# Nanobody Mutations Against a Zinc-Finger Domain Protein

The target is a transcription factor zinc-finger domain-containing protein, and the binder is a nanobody. Both are numbered sequentially along the chain.

Target sequence: MFRKVMQMIQDYAEKKLLDEVFATYLDVQDAAAEMAQVLPCPRCGKLTMKMRLHSNALSRRVPGIMICDQCGTEEALDAMAGKPKDAHEWALVKTYMKGANLK

Starting nanobody sequence: EVQLVESGGGLVQAGGSLRLSCAASGSISNVFLTGWYRQAPGKQRVVVASINSAGSTSYSNSVKGRFTISRDNAKNTVYLQMNSLKPEDTAVYYCWLLTTDVGLYWGQGTQVTVSS

The predicted pose of the binder on its target:
């Protein structure tokens, strides 16, 4: 019983953190587009994004976030297989969680 | 690991000015983009100013013409000059940066309170 309550609290905190990270990134993505600044792909971390933001793939997993074409293809294939990649596995989230030391 | 420390917040009357500073340390040589966001109680965070390594800037419409972002590469510091402050600018201001390995970091924040 106690372990289940602690897990529920941890899950809620992680969800809030993920929402925070992606909401901030959406504004950063818009600012980068205004400056013609190409960003690394937030899903895979590779420098494979096209200069025109909206020429990239739109993520199926995180509303509003653009990802590189390879990641877009992978999301489509994962959806067909019923095995979508967890947002915690995105480069953006992994790098933040490492620095934030979230417990 | 990247560390960000904001300073320069405080209480100021409407029409006044403040200058925020953000000192960055750690692996900062790989920064793509940096800037400021703010969050007022009960509201969603909003990115208000951004600057890239080439010096190009972007501002939210609510602060254009009043706020100026700048950076000093020698000091690894980013500044936000806030002029003509309004009560609606009251918020906690956080600096943020995005690294080449897609690290999105922000500091502890500094409170800005603008009294009418």
């Amino acid at each position: 019983m106690f372990r289940k309550v602690m897990q529920m609290i941890q899950d809620y905190a992680e969800k809030k953190l993920l929402d925070e990270v992606f909401a901030t990134y959406l504004d950063v993505q818009d600012a980068a587009a205004e400056m013609a600044q190409v960003l690394p792909c937030p899903r895979c971390g590779k420098l494979t994004m096209k200069m025109r933001l909206h020429s990239n793939a739109l993520s199926r997993r995180v509303p509003g976030i653009m990802i590189c074409d390879q990641c877009g293809t992978e999301e489509a294939l994962d959806a067909m297989a019923g095995k979508p990649k967890d947002a915690h596995e995105w480069a953006l989230v992994k790098t933040y969680m490492k620095g934030a030391n979230l417990k | 690991e990247v560390q960000l420390v904001e300073s320069g917040g405080g209480l100021v009357q409407a029409g006044g000015s403040l200058r925020l500073s953000c000192a960055a340390s750690g692996s900062i040589s790989n920064v793509f983009l940096t800037g400021w966001y703010r969050q007022a109680p009960g509201k969603q965070r909003v990115v208000v100013a951004s600057i890239n390594s080439a010096g190009s800037t972007s501002y939210s419409n609510s602060v254009k013409g009043r706020f100026t972002i700048s950076r000093d590469n020698a000091k690894n510091t980013v500044y936000l000059q806030m002029n003509s402050l309004k009560p609606e600018d009251t918020a906690v201001y956080y600096c943020w940066l995005l690294t080449t390995d897609v690290g999105l970091y922000w500091g502890q924040g500094t409170q800005v309170t603008v009294s009418s």

Everything reported here is computed rather than measured: the structures are models, and each mutation is judged by a structure prediction model's interface score, not by a binding assay.

## Round 1: S50Y

Ser50 sat in the nanobody's second CDR loop, where it made only slight contact with target residues Ala31 and Met35. The mutation replaced this small polar side chain with a large aromatic one.

Predicted binding was reduced, so the starting design remained the current lead. Tyr50 did pack against Ala31 and Met35, but the nanobody's Leu33 lost its own contact with Met35. The likely reason is size: a bulky ring may have crowded a spot that suited a small residue.

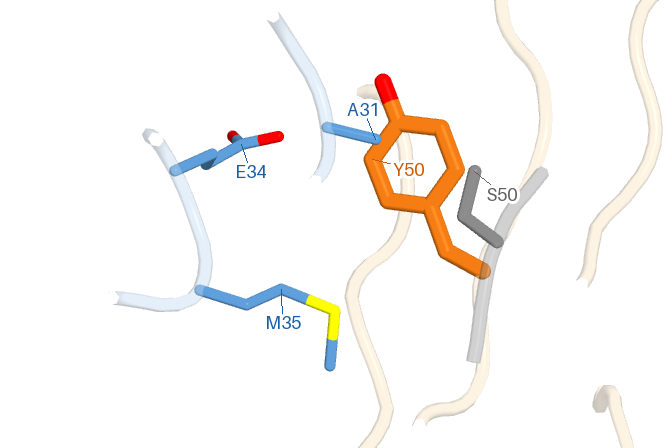
Close-up of S50Y with the old side chain in gray, the new one in orange, and target residues Ala31, Glu34 and Met35 in blue. Dashes in these pictures mark polar contacts in a single prediction; the text counts only contacts that most of the models share.

## Round 2: S58T

Ser58, also in the second CDR loop, packed against the target's Ala31 and Met35 and hydrogen-bonded to its Glu34. Threonine kept the hydroxyl group and added a methyl.

Predicted affinity was essentially unchanged, and the current lead stayed in place. Thr58 touched Glu34 and Met35, without the modelled hydrogen bond. Losing that bond at no visible cost suggests that it contributed little.

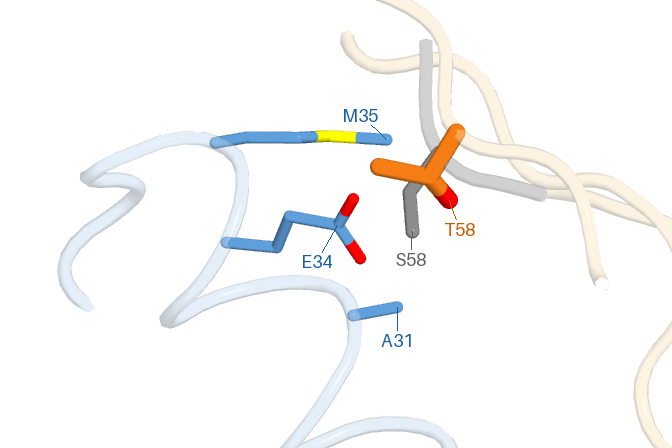
Close-up of S58T with target residues Ala31, Glu34 and Met35.

## Round 3: F32W

Phe32, in the first CDR loop, rested against Pro40 and Leu47 of the target. The mutation exchanged one aromatic side chain for a larger one that can also form a hydrogen bond.

The swap was predicted to leave binding about where it was, and it was not carried forward. Trp32 kept both contacts, and its side chain gained a hydrogen bond to the backbone of the target's Val38. Elsewhere, the nanobody's Val47 lost a backbone hydrogen bond to Asp27, so gains and losses may have offset each other.

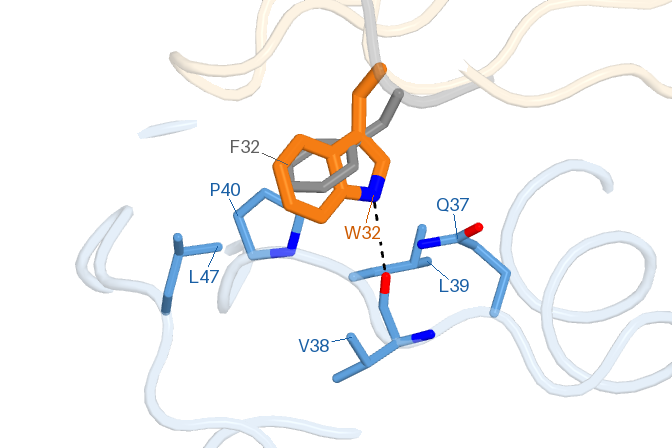
Close-up of F32W with target residues Gln37, Val38, Leu39, Pro40 and Leu47.

## Round 4: S58A

This mutation returned to Ser58, which in the current lead still touched the target's Ala31 and Met35 and hydrogen-bonded to Glu34. Alanine removed the hydroxyl group altogether.

No meaningful change in predicted binding followed, and the current lead was kept. Ala58 still lay against Glu34 and Met35. As with threonine, the hydrogen bond disappeared without a penalty, which again suggests that it was dispensable.

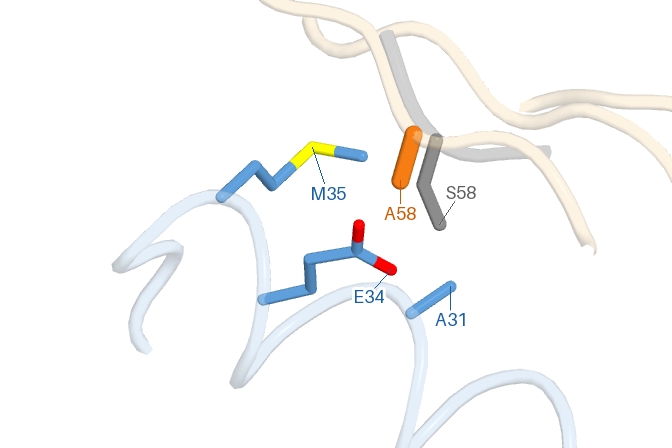
Close-up of S58A with target residues Ala31, Glu34 and Met35.

## Round 5: L104P

Leu104, in the third CDR loop, packed against Thr24, Tyr25 and Leu92 of the target. Proline is also nonpolar, but it is smaller and its ring restricts the backbone.

The mutation was predicted to diminish binding severely, and it was dropped. The model no longer placed the nanobody on the target with confidence, so there were no new contacts to interpret. Proline's rigidity may have disturbed the loop, although the loss of leucine's bulk could also have mattered.

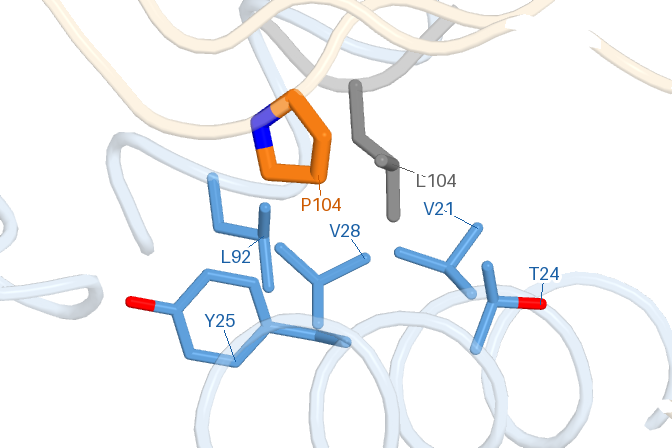
Close-up of L104P with target residues Val21, Thr24, Tyr25, Val28 and Leu92.

## Round 6: S56A

Ser56, in the second CDR loop, had one partner on the target, Met35. Alanine took away its hydroxyl group and left a small nonpolar side chain.

Predicted affinity held steady, and the current lead did not change. Ala56 made the same contact with Met35. The hydroxyl had no modelled polar partner on the target, which probably explains why its removal mattered so little.

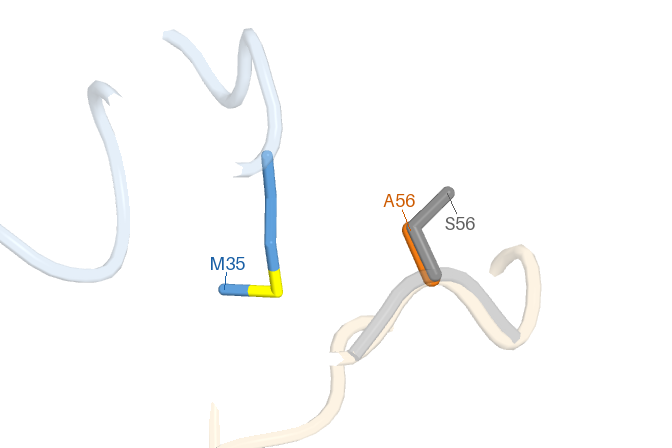
Close-up of S56A with target residue Met35.

## Round 7: L33R

Leu33, in the first CDR loop, packed against the target's Ala32 and Met35. Arginine put a long, positively charged side chain in place of this nonpolar one.

Predicted binding fell sharply, and the mutation was rejected. No reliable placement of the nanobody on the target emerged from the model. A plausible reason is that a charged group was a poor match for the nonpolar surface formed by Ala32 and Met35.

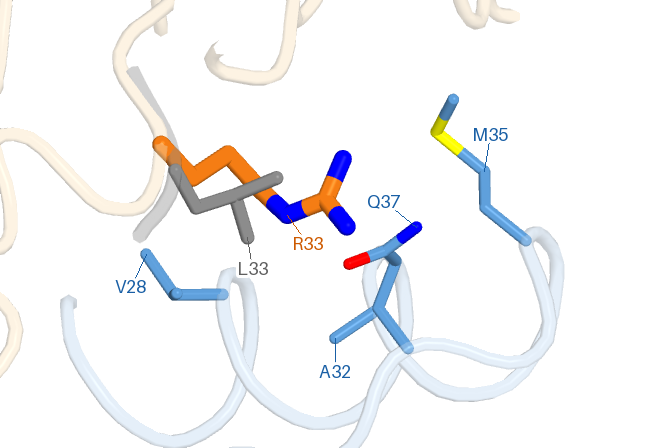
Close-up of L33R with target residues Val28, Ala32, Met35 and Gln37.

## Round 8: S56N

Ser56 was mutated again, this time to asparagine, which is larger and still polar. In the current lead the serine continued to touch only the target's Met35.

The change was predicted to be neutral and was not adopted. Asn56 also met Met35 and nothing else on the target. Its extra polar group found no modelled partner, which may be why it brought no benefit.

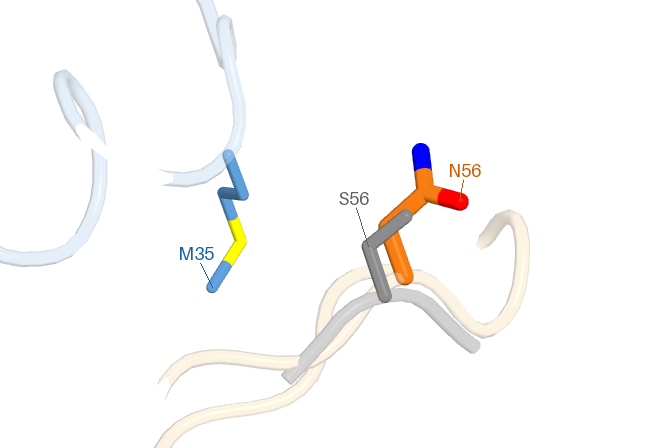
Close-up of S56N with target residue Met35.

## Round 9: I51L

Ile51, in the second CDR loop, lay at the margin of the interface and only grazed Met35 of the target. Leucine has the same number of carbon atoms, arranged in a different shape.

Binding was predicted to be unaffected, so the current lead was retained. Leu51 had the same marginal contact with Met35. Some contacts shifted elsewhere, but a conservative swap at a residue this peripheral would be expected to do little.

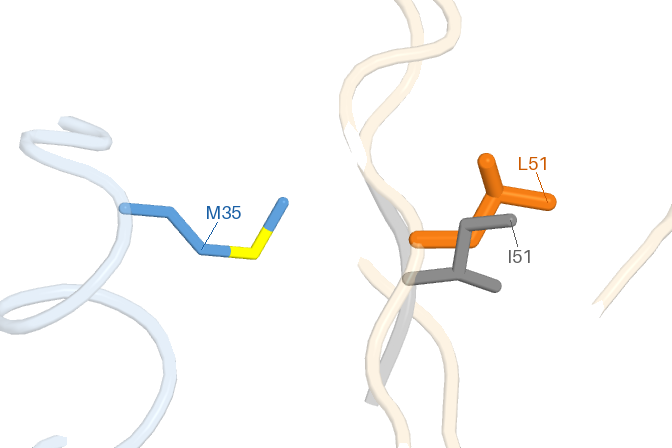
Close-up of I51L with target residue Met35.

## Round 10: V102L

Val102, in the third CDR loop, packed against Pro40, Pro42, Gly45 and Leu92 of the target. Leucine kept the nonpolar character and made the side chain slightly larger.

Predicted binding was improved, and V102L was carried forward as the current lead. Leu102 held on to Pro40, Pro42 and Leu92, and it exchanged Gly45 for Ala91. The nanobody's Phe32 also shifted, now touching the target's Gln37, Val38 and Leu39. The longer side chain probably filled this nonpolar site better.

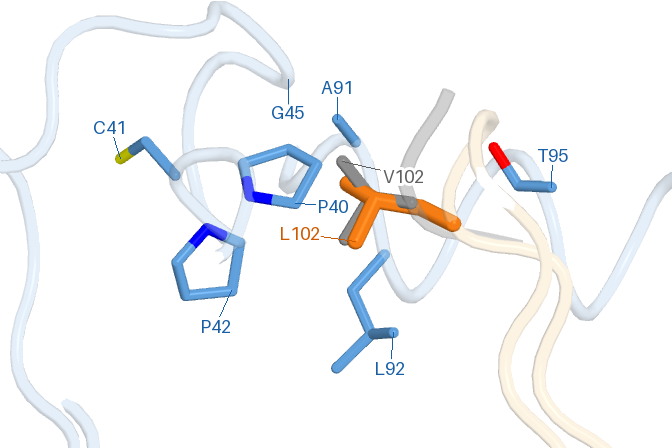
Close-up of V102L with target residues Pro40, Cys41, Pro42, Gly45, Ala91, Leu92 and Thr95.

## Round 11: S58Y

With V102L in place, Ser58 touched only Met35 of the target. Tyrosine offered a much larger, aromatic side chain at this position in the second CDR loop.

Predicted affinity neither rose nor fell appreciably, and the mutation was set aside. Tyr58 met Glu34 as well as Met35. The additional contact earned nothing visible, which suggests that this position tolerates bulk without rewarding it.

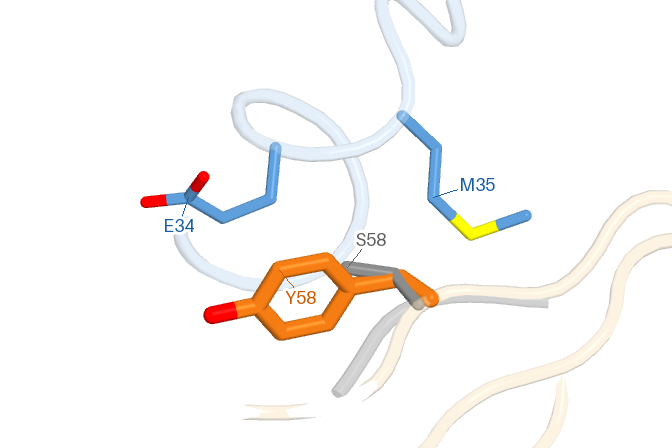
Close-up of S58Y with target residues Glu34 and Met35.

## Round 12: W96I

Trp96, in the third CDR loop, packed against the target's Val28 and Ala31. Isoleucine is nonpolar too, but it is much smaller and has no aromatic ring.

The mutation was predicted to weaken binding greatly, and the current lead stood. Ile96 touched Thr24 instead of Val28 and Ala31, and the nanobody's Leu104 lost its contact with Val21. The smaller side chain probably could not cover the surface that tryptophan had covered.

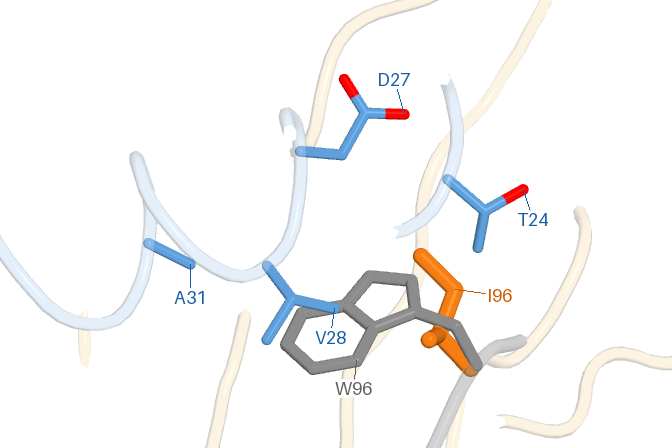
Close-up of W96I with target residues Thr24, Asp27, Val28 and Ala31.

## Round 13: L104R

In the current lead, Leu104 packed against Val21, Thr24, Tyr25 and Leu92 of the target. Arginine replaced this nonpolar side chain with a long, positively charged one.

A large drop in predicted binding resulted, and the mutation was discarded. The nanobody settled into a different pose, in which Arg104 had only faint contact with Thr24 and Asp27. Placing a charge where leucine had met a largely nonpolar surface is the likely cause.

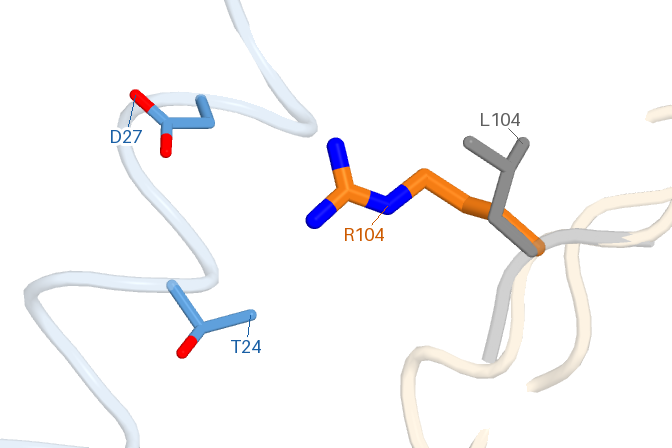
Close-up of L104R, with the old binder laid onto the new pose and target residues Thr24 and Asp27 shown.

## Round 14: L104K

Leu104 was next changed to lysine, also positively charged but with a different end group. The leucine's partners on the target were still Val21, Thr24, Tyr25 and Leu92.

Predicted affinity again decreased strongly, leaving the current lead unchanged. The pose moved once more, and Lys104 formed a salt bridge with the target's Asp27. That new attraction evidently did not make up for the nonpolar packing that was lost.

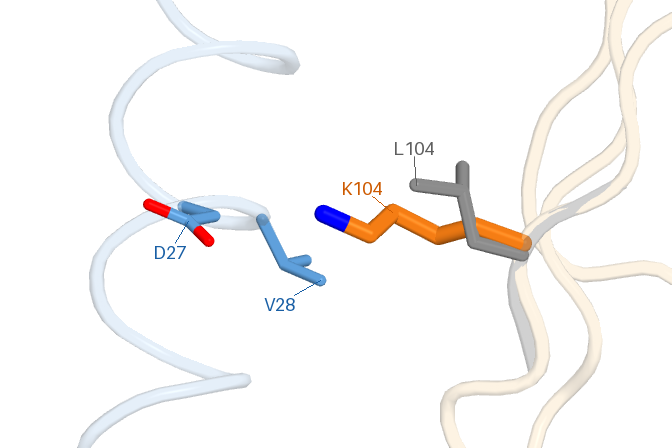
Close-up of L104K, with the old binder laid onto the new pose and target residues Asp27 and Val28 shown.

## Round 15: S58G

Ser58, still touching the target's Met35 in the current lead, was reduced to glycine, which has no side chain beyond a hydrogen.

Predicted binding was unchanged, and the mutation was not carried forward. Gly58 retained only a trace of contact with Met35. Since even this loss was tolerated, the side chain at position 58 probably contributes little.

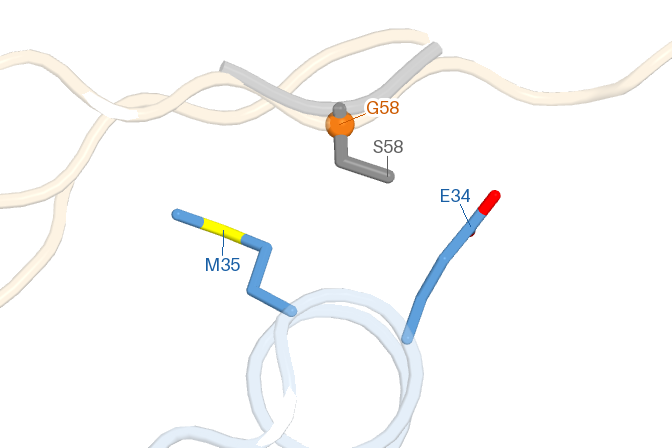
Close-up of S58G with target residues Glu34 and Met35.

## Round 16: S50I

At position 50, where serine made slight contact with the target's Ala31 and Met35, isoleucine introduced a branched, nonpolar side chain.

The mutation was predicted to reduce binding markedly, and it was not kept. Ile50 packed against both Ala31 and Met35, but the nanobody's Leu33 lost its contacts with those same residues, and Arg45 lost its salt bridge with Glu20. As with tyrosine, added bulk here seems to have displaced useful neighbors.

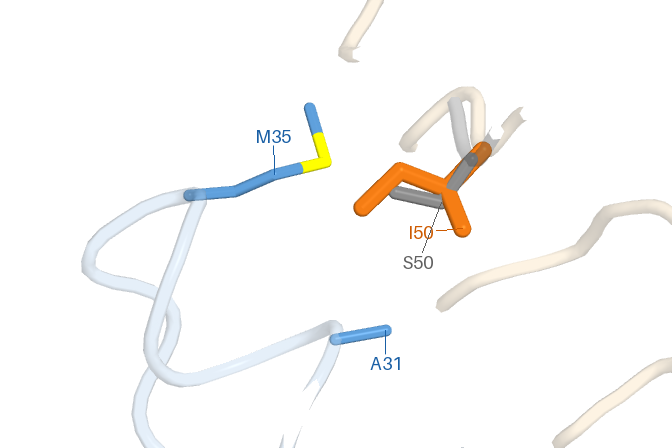
Close-up of S50I with target residues Ala31 and Met35.

## Round 17: F32L

Phe32, in the first CDR loop, packed against Gln37, Val38 and Leu39 of the target in the current lead. Leucine is smaller and nonpolar but not aromatic.

The mutation was predicted to boost binding, and it joined V102L in the current lead. Leu32 touched only Gln37, so it improved the prediction while making fewer contacts. The contacts listed do not explain this gain.

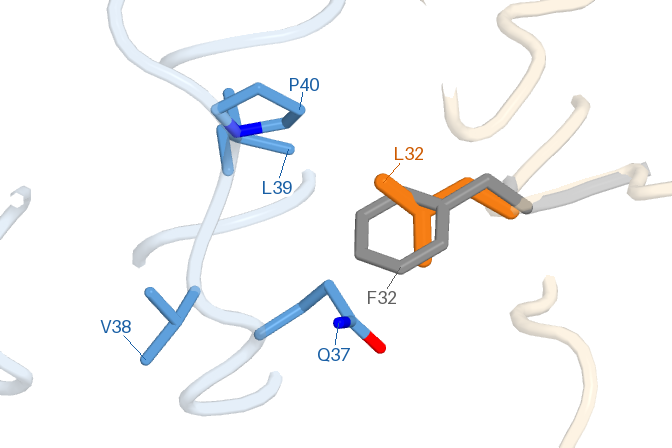
Close-up of F32L with target residues Gln37, Val38, Leu39 and Pro40.

## The Resulting Design

The best design overall combined V102L and F32L, and its predicted binding was far better than that of the starting nanobody. The model placed it on the target with confidence.

Final nanobody sequence: EVQLVESGGGLVQAGGSLRLSCAASGSISNVLLTGWYRQAPGKQRVVVASINSAGSTSYSNSVKGRFTISRDNAKNTVYLQMNSLKPEDTAVYYCWLLTTDLGLYWGQGTQVTVSS

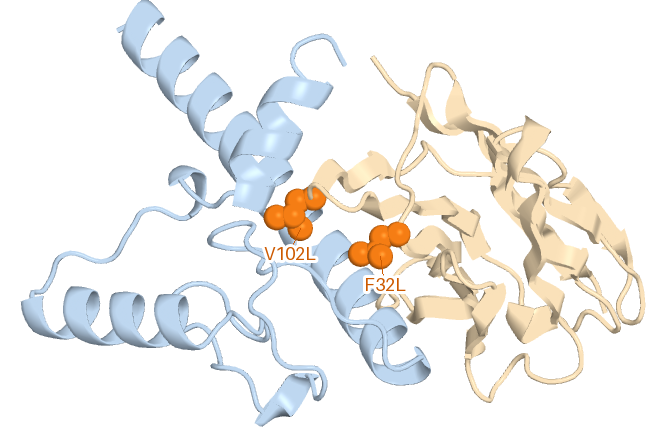
The whole final complex, with the target in pale blue, the binder in pale orange, and the side chains that differ from the start, Leu32 and Leu102, as orange spheres.

## What This Target Wants from a Binder

The predictions favor a nonpolar core supplied mainly by the nanobody's third CDR loop. Leucine at position 104 faced the target's Val21, Thr24, Tyr25 and Leu92, and proline, arginine and lysine all failed badly there. Position 96 favored the broad aromatic surface of tryptophan against Val28 and Ala31, though isoleucine was the only alternative tried. At position 102, leucine was preferred to valine beside Pro40, Pro42 and Leu92.

In the first CDR loop, position 33 favored leucine near Ala31 and Ala32, and arginine was strongly disfavored. Position 32 accepted phenylalanine or tryptophan about equally in the starting design, while leucine did better once V102L was present. Whether leucine would help without V102L was not tested.

In the second CDR loop, the predictions favor keeping position 50 small, since both tyrosine and isoleucine did worse even though they gained contacts. Positions 56 and 58 were permissive and offer little leverage.

Arg45, which paired with the target's Glu20 and Asp27 in the final model, and Trp106, which packed against Glu20, Val21, Thr24 and Tyr96, look important from their contacts, but neither was mutated. The predictions therefore advise against placing charge in the nonpolar core or bulk at position 50, and against judging a mutation by its number of contacts alone.